The target is a polymerase beta nucleotidyltransferase domain-containing protein from Sphingobacteriaceae, possibly just one domain of it. The site lies toward its C-terminus, where a helix leads into a strand and then a loop.

Target sequence: MTDYLKIVKEIILKRVPLRDYSVFLFGSRARATNHDKSDIDVGVWGNAPLSKFLKSDLQDELDESIVPYKIDVIDFYKASDEFKAQALQKIEIWSLSKDSKLNSEASPKL

Starting binder, a nanobody: QVQLQESGGGLVQAGGSLRLSCATSTHTSGLLIVAWFRQAPGKEREFVAVLLWETGITDYANSVKNRFTISRDNAKNTVYLQMNSLKPEDTAVYYCAALEGNIFTILAEYYNNWGQGTQVTVSS

Predicted starting complex, target first:
């Protein structure tokens, strides 16, 4: 059985500057409520927006991988408070940034 | 598996304060996430507060935000819940729970280590 989450994790952790950004799985796969073809939702969160160039390159590498599912990389810096509150009820942490500041009125942002 | 021992419950008048303690054993696998839940008679267990041990990241239920503070003491391997401005509706059994690994969650069903509970009673 091919471990597609491991492939996605390796691609993302290679490209994202982990000193500045935390990386985590969220959505149905983090909650274990996913179906066979559910999206893979990955959050990236730092004290500044993720570079558009970096995000584009990351998405291109993910699209060219053998992973057969849609992979959504979401920059939580720009996400609404409502989206963050729902997404962060349960997450699987892939990397924590010590330099990321968390300012939450509802939930920690990592 | 992390072992948990709660203490500090009791009877307190409304407006008062109480500090709960959750002594933890040393964790050996991944990150340590420690949470407080509470259960009033006839109600479901509800989330109160959570702390990610390694970073100090916290979250709180809206009903306790700004009144309760979760914290840690690394030297004593202990998580605290400081409860201020207590109200009769805070009356419940309070449970410490822990999860090792890389899952951060406010959802009780994912926690696999639980203390025995400590009673907090807030009189009006």
């Amino acid at each position: 059985m091919t471990d597609y989450l491991k492939i996605v994790k390796e691609i993302i952790l290679k490209r994202v500057p982990l000193r500045d950004y935390s990386v985590f799985l969220f959505g149905s796969r983090a909650r274990a409520t996913n179906h066979d073809k559910s999206d893979i939702d990955v959050g990236v969160w730092g004290n500044a927006p993720l570079s558009k160039f970096l995000k584009s390159d990351l998405q291109d590498e993910l699209d060219e991988s053998i992973v057969p599912y849609k992979i959504d990389v979401i920059d939580f810096y720009k996400a609404s408070d409502e989206f963050k509150a729902q997404a962060l009820q349960k997450i699987e942490i892939w990397s924590l940034s010590k330099d990321s500041k968390l300012n939450s009125e509802a939930s920690p942002k990592l | 598996q992390v072992q948990l021992q709660e203490s500090g419950g009791g009877l307190v008048q409304a407006g008062g304060s109480l500090r709960l303690s959750c002594a933890t054993s040393t964790h050996t696998s991944g990150l340590l996430i420690v949470a407080w839940f509470r259960q009033a008679p006839g109600k479901e267990r509800e989330f109160v507060a959570v702390l990610l041990w390694e970073t100090g990241i916290t979250d709180y239920a809206n009903s306790v935000k700004n009144r309760f503070t979760i914290s840690r003491d690394n030297a004593k391997n202990t998580v605290y819940l400081q409860m201020n401005s207590l109200k009769p509706e805070d009356t419940a059994v309070y449970y410490c729970a822990a999860l090792e690994g890389n899952i951060f969650t406010i959802l009780a069903e994912y926690y696999n280590n639980w203390g025995q509970g400590t009673q907090v009673t807030v009189s009006s």

Every structure and binding effect here comes from computer prediction, and none is measured. Numbering runs sequentially along each chain and follows no antibody scheme. Substitutions are always in the binder, and target residues are labelled as such. Each mutant is made from and compared with the working design, the best so far.

Q: In CDR2, I57 rests against target L102, P108 and L110. In CDR3, F104 packs on target I91 and shares a backbone hydrogen bond with it. Should I57R+F104Y be considered a gain-of-binding variant?

A: Yes, the predicted gain is large, and this becomes the working design. The pose shifts, and R57 lies against target W45, L102 and S104, while Y104 keeps the old contacts. Arginine's long, flat-tipped side chain may suit the tryptophan, though either substitution could be responsible.

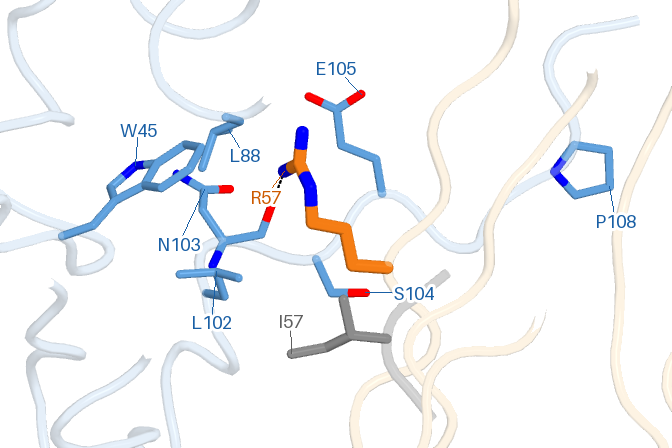
I57R near target W45, L102 and S104, with the old side chain gray, the new one orange and target residues blue. The close-ups each come from a single predicted structure, whose polar contacts are dashed; the text follows the consensus of the predictions, so the two can differ.

Q: L31 in CDR1 touches target I93 and L96. I106 in CDR3 packs on target Q89 and bonds to its backbone. Does L31V+I106F hurt binding?

A: Yes, predicted binding falls sharply. F106 keeps its contacts and adds target L88, but V31 has no steady partner. Valine may be too short to reach the hydrophobic patch.

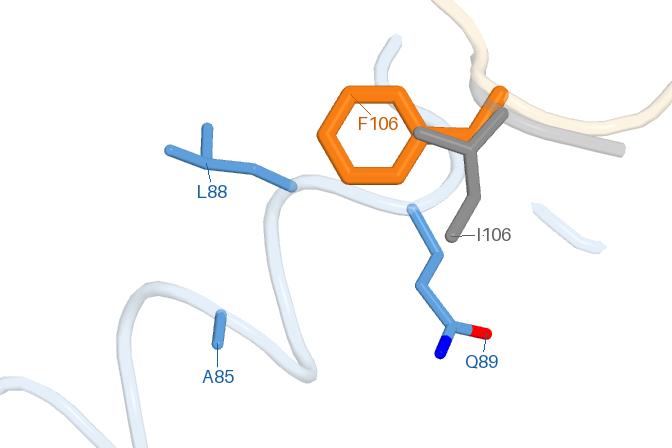
I106F beside target A85, L88 and Q89.

Q: I106 sits on target Q89, while Y110 in CDR3 packs on target K90 and hydrogen-bonds to the backbone of target R31. Would you expect I106L+Y110D to help the binder engage?

A: Yes, it is predicted to help, and both substitutions carry forward. In a shifted pose, L106 keeps its contacts and reaches target L110, and D110 forms a salt bridge with target K90. Binder D59 gains a hydrogen bond to target S107. A polar partner for the lysine plausibly contributes.

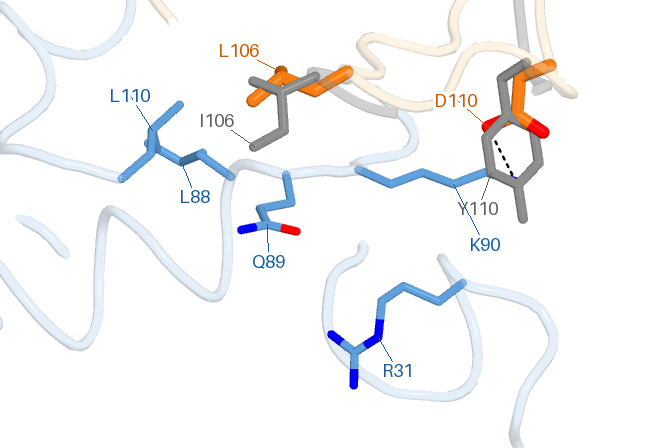
I106L+Y110D with target R31, Q89, K90 and L110.

Q: L31 covers target I93 and L96, and Y104 pairs with target I91. Could L31R+Y104F cost the binder some grip?

A: Yes, the modelled grip loosens. R31 touches the same residues and F104 adds target I93, but the pose moves and several CDR2 contacts disappear. A charge on the hydrophobic patch may be unwelcome, or the tyrosine hydroxyl may be missed.

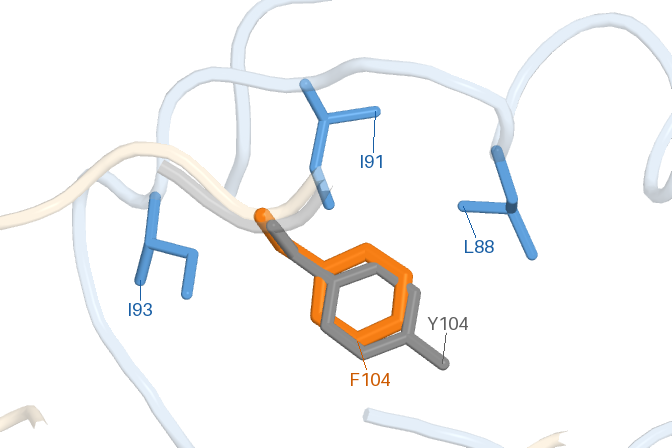
Y104F near target L88, I91 and I93.

Q: I103 in CDR3 lies against target K90 and E92, and L106 against target Q89 and L110. Should I103R+L106M count as a gain-of-binding variant?

A: No, the predicted loss is large. R103 brings positive charge close to target K90, which probably repels it. M106 keeps the backbone bond but loses target L110.

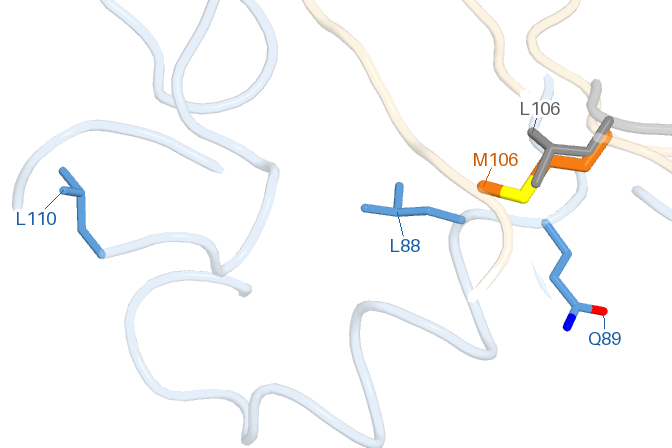
L106M with target L88, Q89 and L110.

Q: D59 in CDR2 hydrogen-bonds to target S107, and Y104 rests on target I91. Does D59N+Y104S hurt binding?

A: Yes, computed binding is much weaker. N59 has no steady contact. S104 still touches target I91 and keeps the backbone bond, but a small polar side chain presumably covers that hydrophobic surface poorly.

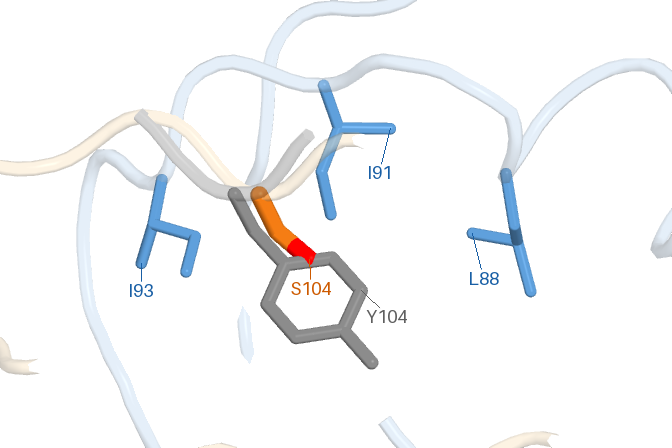
Y104S near target L88, I91 and I93.

Q: L52 in CDR2 grazes target I93 and L96, and I103 packs on target K90 and E92. Would you expect L52F+I103Y to help engagement?

A: No, it is predicted to hinder it severely. F52 packs on target I93 and L102, and Y103 hydrogen-bonds to target E92 but leaves target K90. The pose shifts, and binder N102 loses a hydrogen bond to the backbone of target I93. The two rings may crowd the strand pairing.

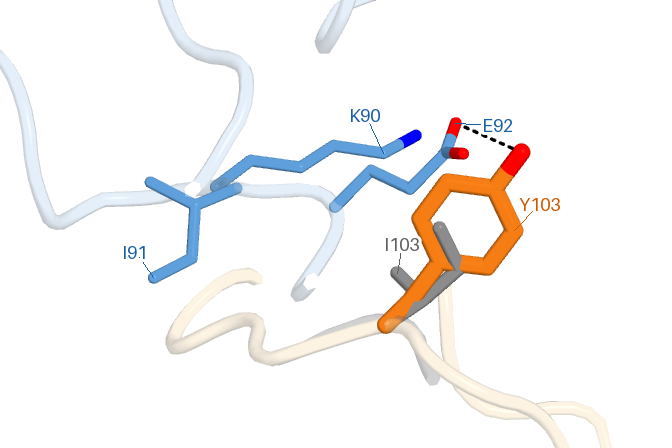
I103Y beside target K90, I91 and E92.

Q: T58 in CDR2 just brushes target S107, while Y104 packs on target I91. Could T58M+Y104A cost some grip?

A: Yes, the predicted grip loosens greatly. M58 only skims target S104, and the binder moves. A104 retains the backbone bond and some packing, but a methyl group is probably a poor replacement for a ring.

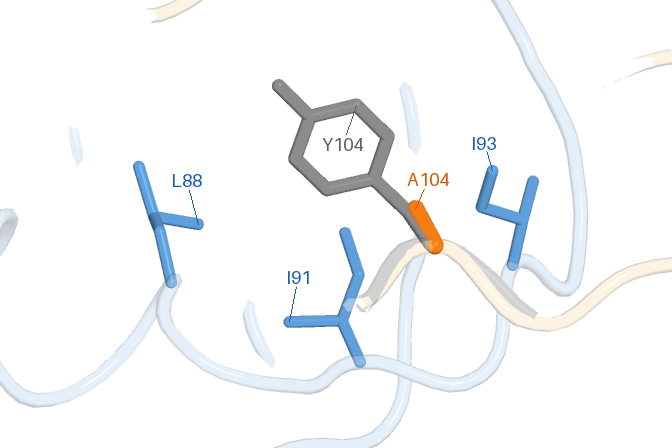
Y104A near target L88, I91 and I93.

Q: In CDR2, G56 and T58 lightly touch target N103 and S107, respectively. Is G56N+T58N a gain-of-binding variant?

A: No, the prediction is about neutral, and the working design stays. Neither asparagine finds a steady partner. Binder D59 also loses its bond to target S107, suggesting that this edge contributes little.

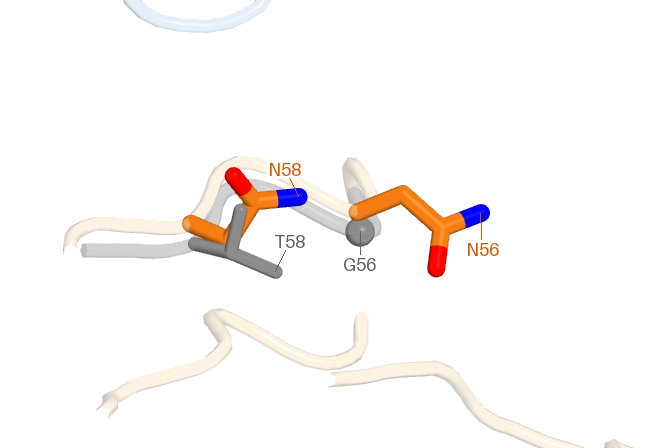
G56N+T58N, with no target residue close enough to draw.

Q: L52 lies at the fringe of target I93 and L96. N102 in CDR3 makes two hydrogen bonds to the backbone of target I93, one through its own backbone. Does L52D+N102S hurt binding?

A: Yes, the predicted damage is large, and no reliable bound arrangement emerges. Aspartate puts charge beside hydrophobic residues, and serine may be too short to replace asparagine's side-chain bond.

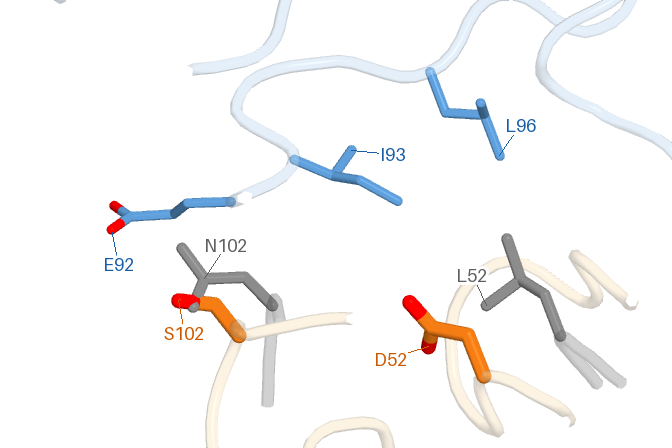
L52D+N102S with target E92, I93 and L96.

Q: T58 makes glancing contact with target S107, and Y104 sits on target I91. Would you expect T58H+Y104V to help engagement?

A: No, modelled engagement weakens. H58 packs on target S107 and V104 on target I91 and I93, but the pose shifts, separating binder L31 from target L96 and binder R57 from target L102. Valine may preserve only part of what the ring provides.

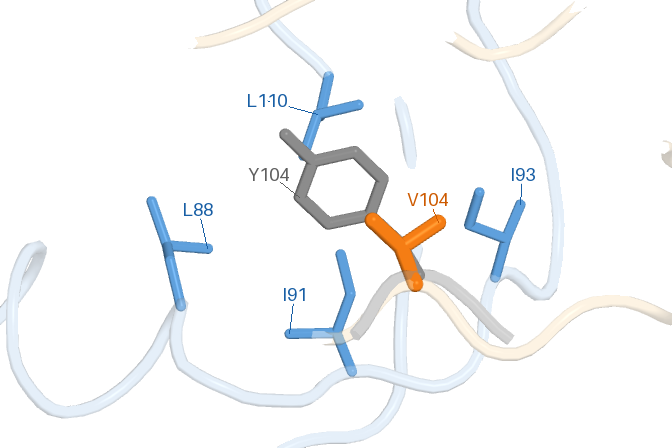
Y104V among target L88, I91, I93 and L110.

Q: N102 bonds to the backbone of target I93, and L106 to that of target Q89, packing there and on target L110. Could N102E+L106G cost some grip?

A: Yes, the computed grip is far looser, with no dependable pose. Glutamate cannot donate asparagine's side-chain hydrogen bond, and glycine removes packing and adds flexibility, so both ends of the pairing may suffer.

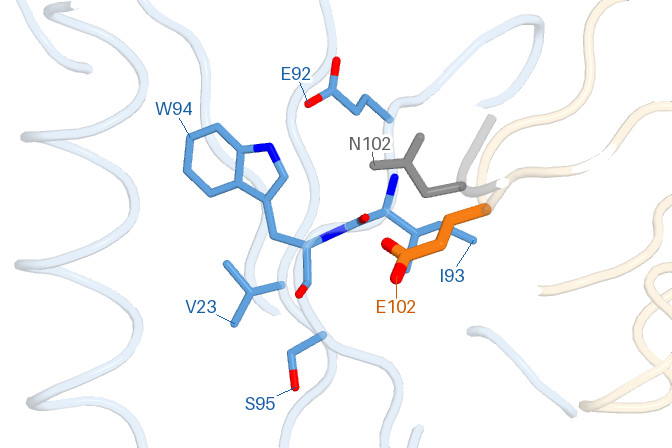
N102E laid onto the working design's pose, near target E92, I93 and W94.

Q: T55 in CDR2 packs on target L96 and N103, and D110 forms a salt bridge with target K90. Should T55G+D110S be considered a gain-of-binding variant?

A: Yes, it gains predicted binding and becomes the working design. G55 only brushes target K101 and S104, and S110 hydrogen-bonds to target K90. In the shifted pose, binder R57 returns to target W45 and binder T105 regains a bond to the backbone of target Q89. Glycine may let CDR2 settle better, and the salt bridge appears dispensable.

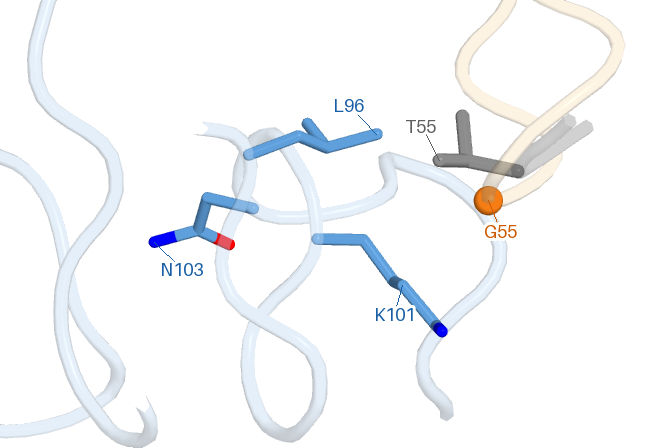
T55G near target L96, K101 and N103.

Q: L106 bonds to the backbone of target Q89, and its neighbour L107 packs on target K90. Does L106I+L107M hurt binding?

A: Yes, predicted binding drops. Both contacts survive and I106 adds packing on target Q89, but the pose shifts and binder R57 leaves target W45. The local contacts do not explain the loss.

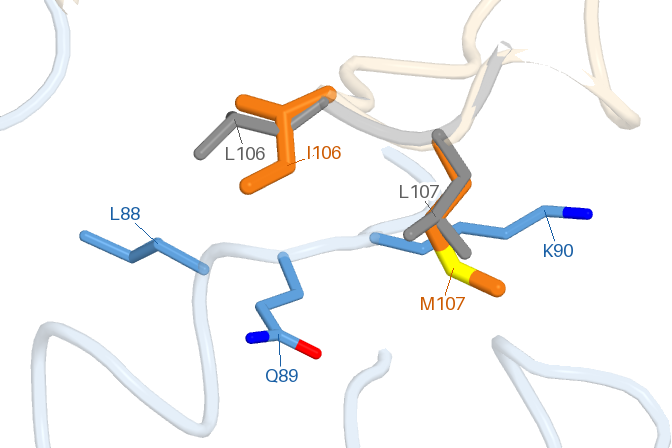
L106I+L107M beside target L88, Q89 and K90.

Q: Y104 now packs on target I91 and L102, and S110 hydrogen-bonds to target K90. Would you expect Y104G+S110Y to help engagement?

A: No, it is expected to hinder it badly, and the placement becomes uncertain. Earlier designs accommodate Y110, so suspicion falls more on glycine, which strips the side chain from the middle of the pairing.

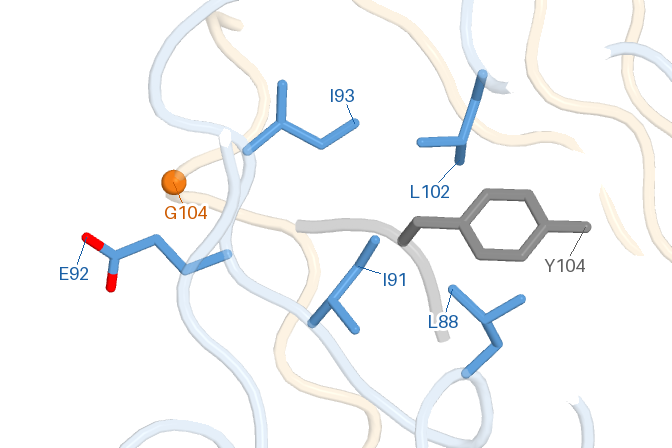
Y104G laid onto the working design's pose, near target I91, I93 and L102.

Q: In CDR2, E54 grazes target L96, and G55 grazes target K101 and S104. Could E54D+G55D cost some grip?

A: Yes, the modelled grip loosens. D54 has no steady contact, and D55 rests on target L96. Charge against leucine, or the loss of glycine's flexibility, could explain it.

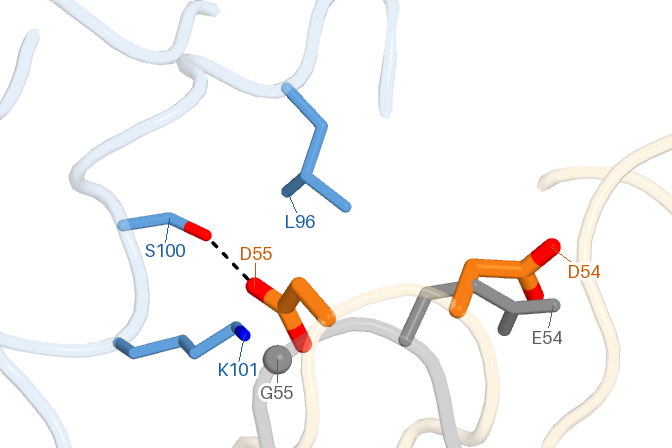
E54D+G55D with target L96, S100 and K101.

Q: N102 bonds twice to the backbone of target I93, and L107 lies along target K90. Is N102K+L107D a gain-of-binding variant?

A: No, predicted binding falls steeply. K102 makes a salt bridge with target E92, but loses the side-chain bond to target I93 and approaches the like-charged target K9. D107 leaves target K90 and only skims target Q89. The new ion pair apparently cannot repay these losses.

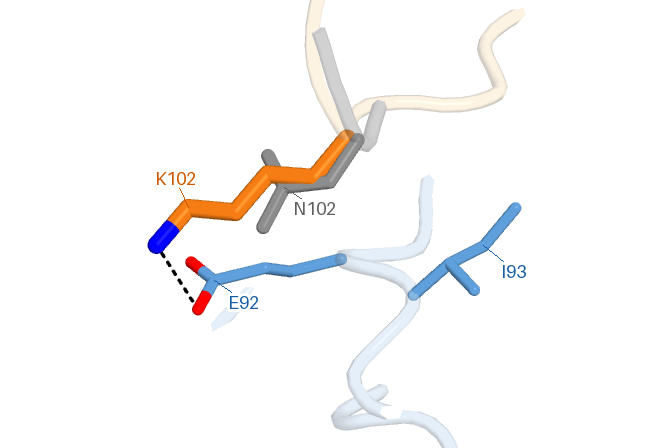
N102K beside target E92 and I93.

Q: G55 lightly touches target K101 and S104. T105 in CDR3 bonds to the backbone of target Q89 and packs on target K90. Does G55D+T105W hurt binding?

A: Yes, computed binding is far worse, with no trustworthy pose. G55D still allows a pose when paired with E54D, which points toward tryptophan being too bulky for threonine's place.

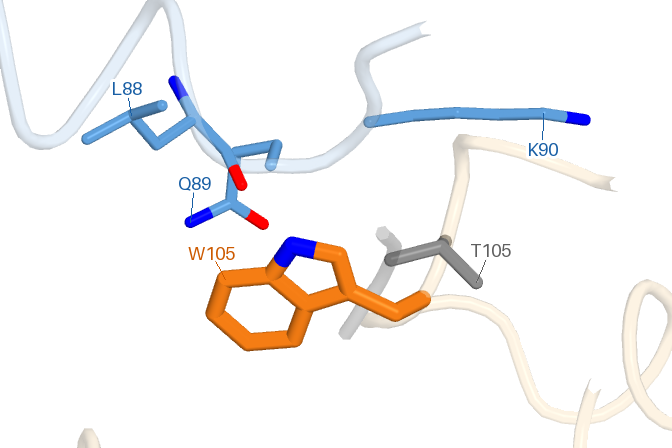
T105W laid onto the working design's pose, near target L88, Q89 and K90.

Q: T105 hydrogen-bonds to the backbone of target Q89, and both it and S110 touch target K90. Would you expect T105Q+S110Y to help engagement?

A: No, it is predicted to hinder it greatly, and no convincing complex forms. Glutamine may be too long to reproduce threonine's bond, and two larger side chains may crowd the lysine.

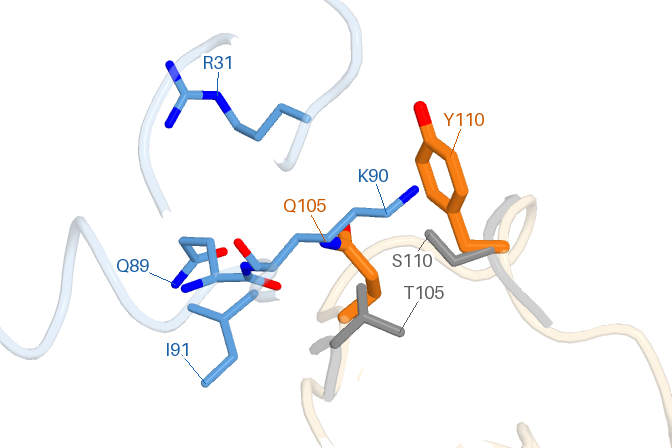
T105Q+S110Y laid onto the working design's pose, near target R31, Q89 and K90.

The best design overall carries T55G+I57R+F104Y+I106L+Y110S. It is predicted to bind far better than the start, with a confidently modelled interface.

Final sequence: QVQLQESGGGLVQAGGSLRLSCATSTHTSGLLIVAWFRQAPGKEREFVAVLLWEGGRTDYANSVKNRFTISRDNAKNTVYLQMNSLKPEDTAVYYCAALEGNIYTLLAESYNNWGQGTQVTVSS

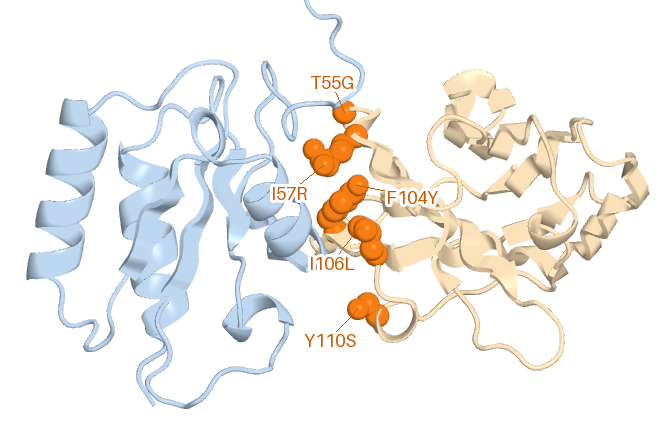
The final complex, with the target pale blue, the binder pale orange and side chains that differ from the start as orange spheres.

Because substitutions come in pairs, preferences at single positions are inferences. The predictions favor a CDR3 that runs along target Q89 to I93, with backbone bonds from binder positions 102, 104 and 106. They favor asparagine at 102 for its extra hydrogen bond, tyrosine at 104 to cover target I91 and L102, and leucine at 106. Around target K90, they favor aliphatic I103 and L107 with small polar T105 and S110.

Beside this core, the predictions favor leucines at binder 31 and 52 against the hydrophobic patch around target L96, glycine at 55, and arginine at 57, which in the final model packs on target W45 and forms a salt bridge with target E105. Binder positions 56 and 58 seem to matter less. The changes to avoid, by these predictions, are shrinking 104, enlarging 105, replacing N102, and placing positive charge near target K90 or any charge on the hydrophobic patch.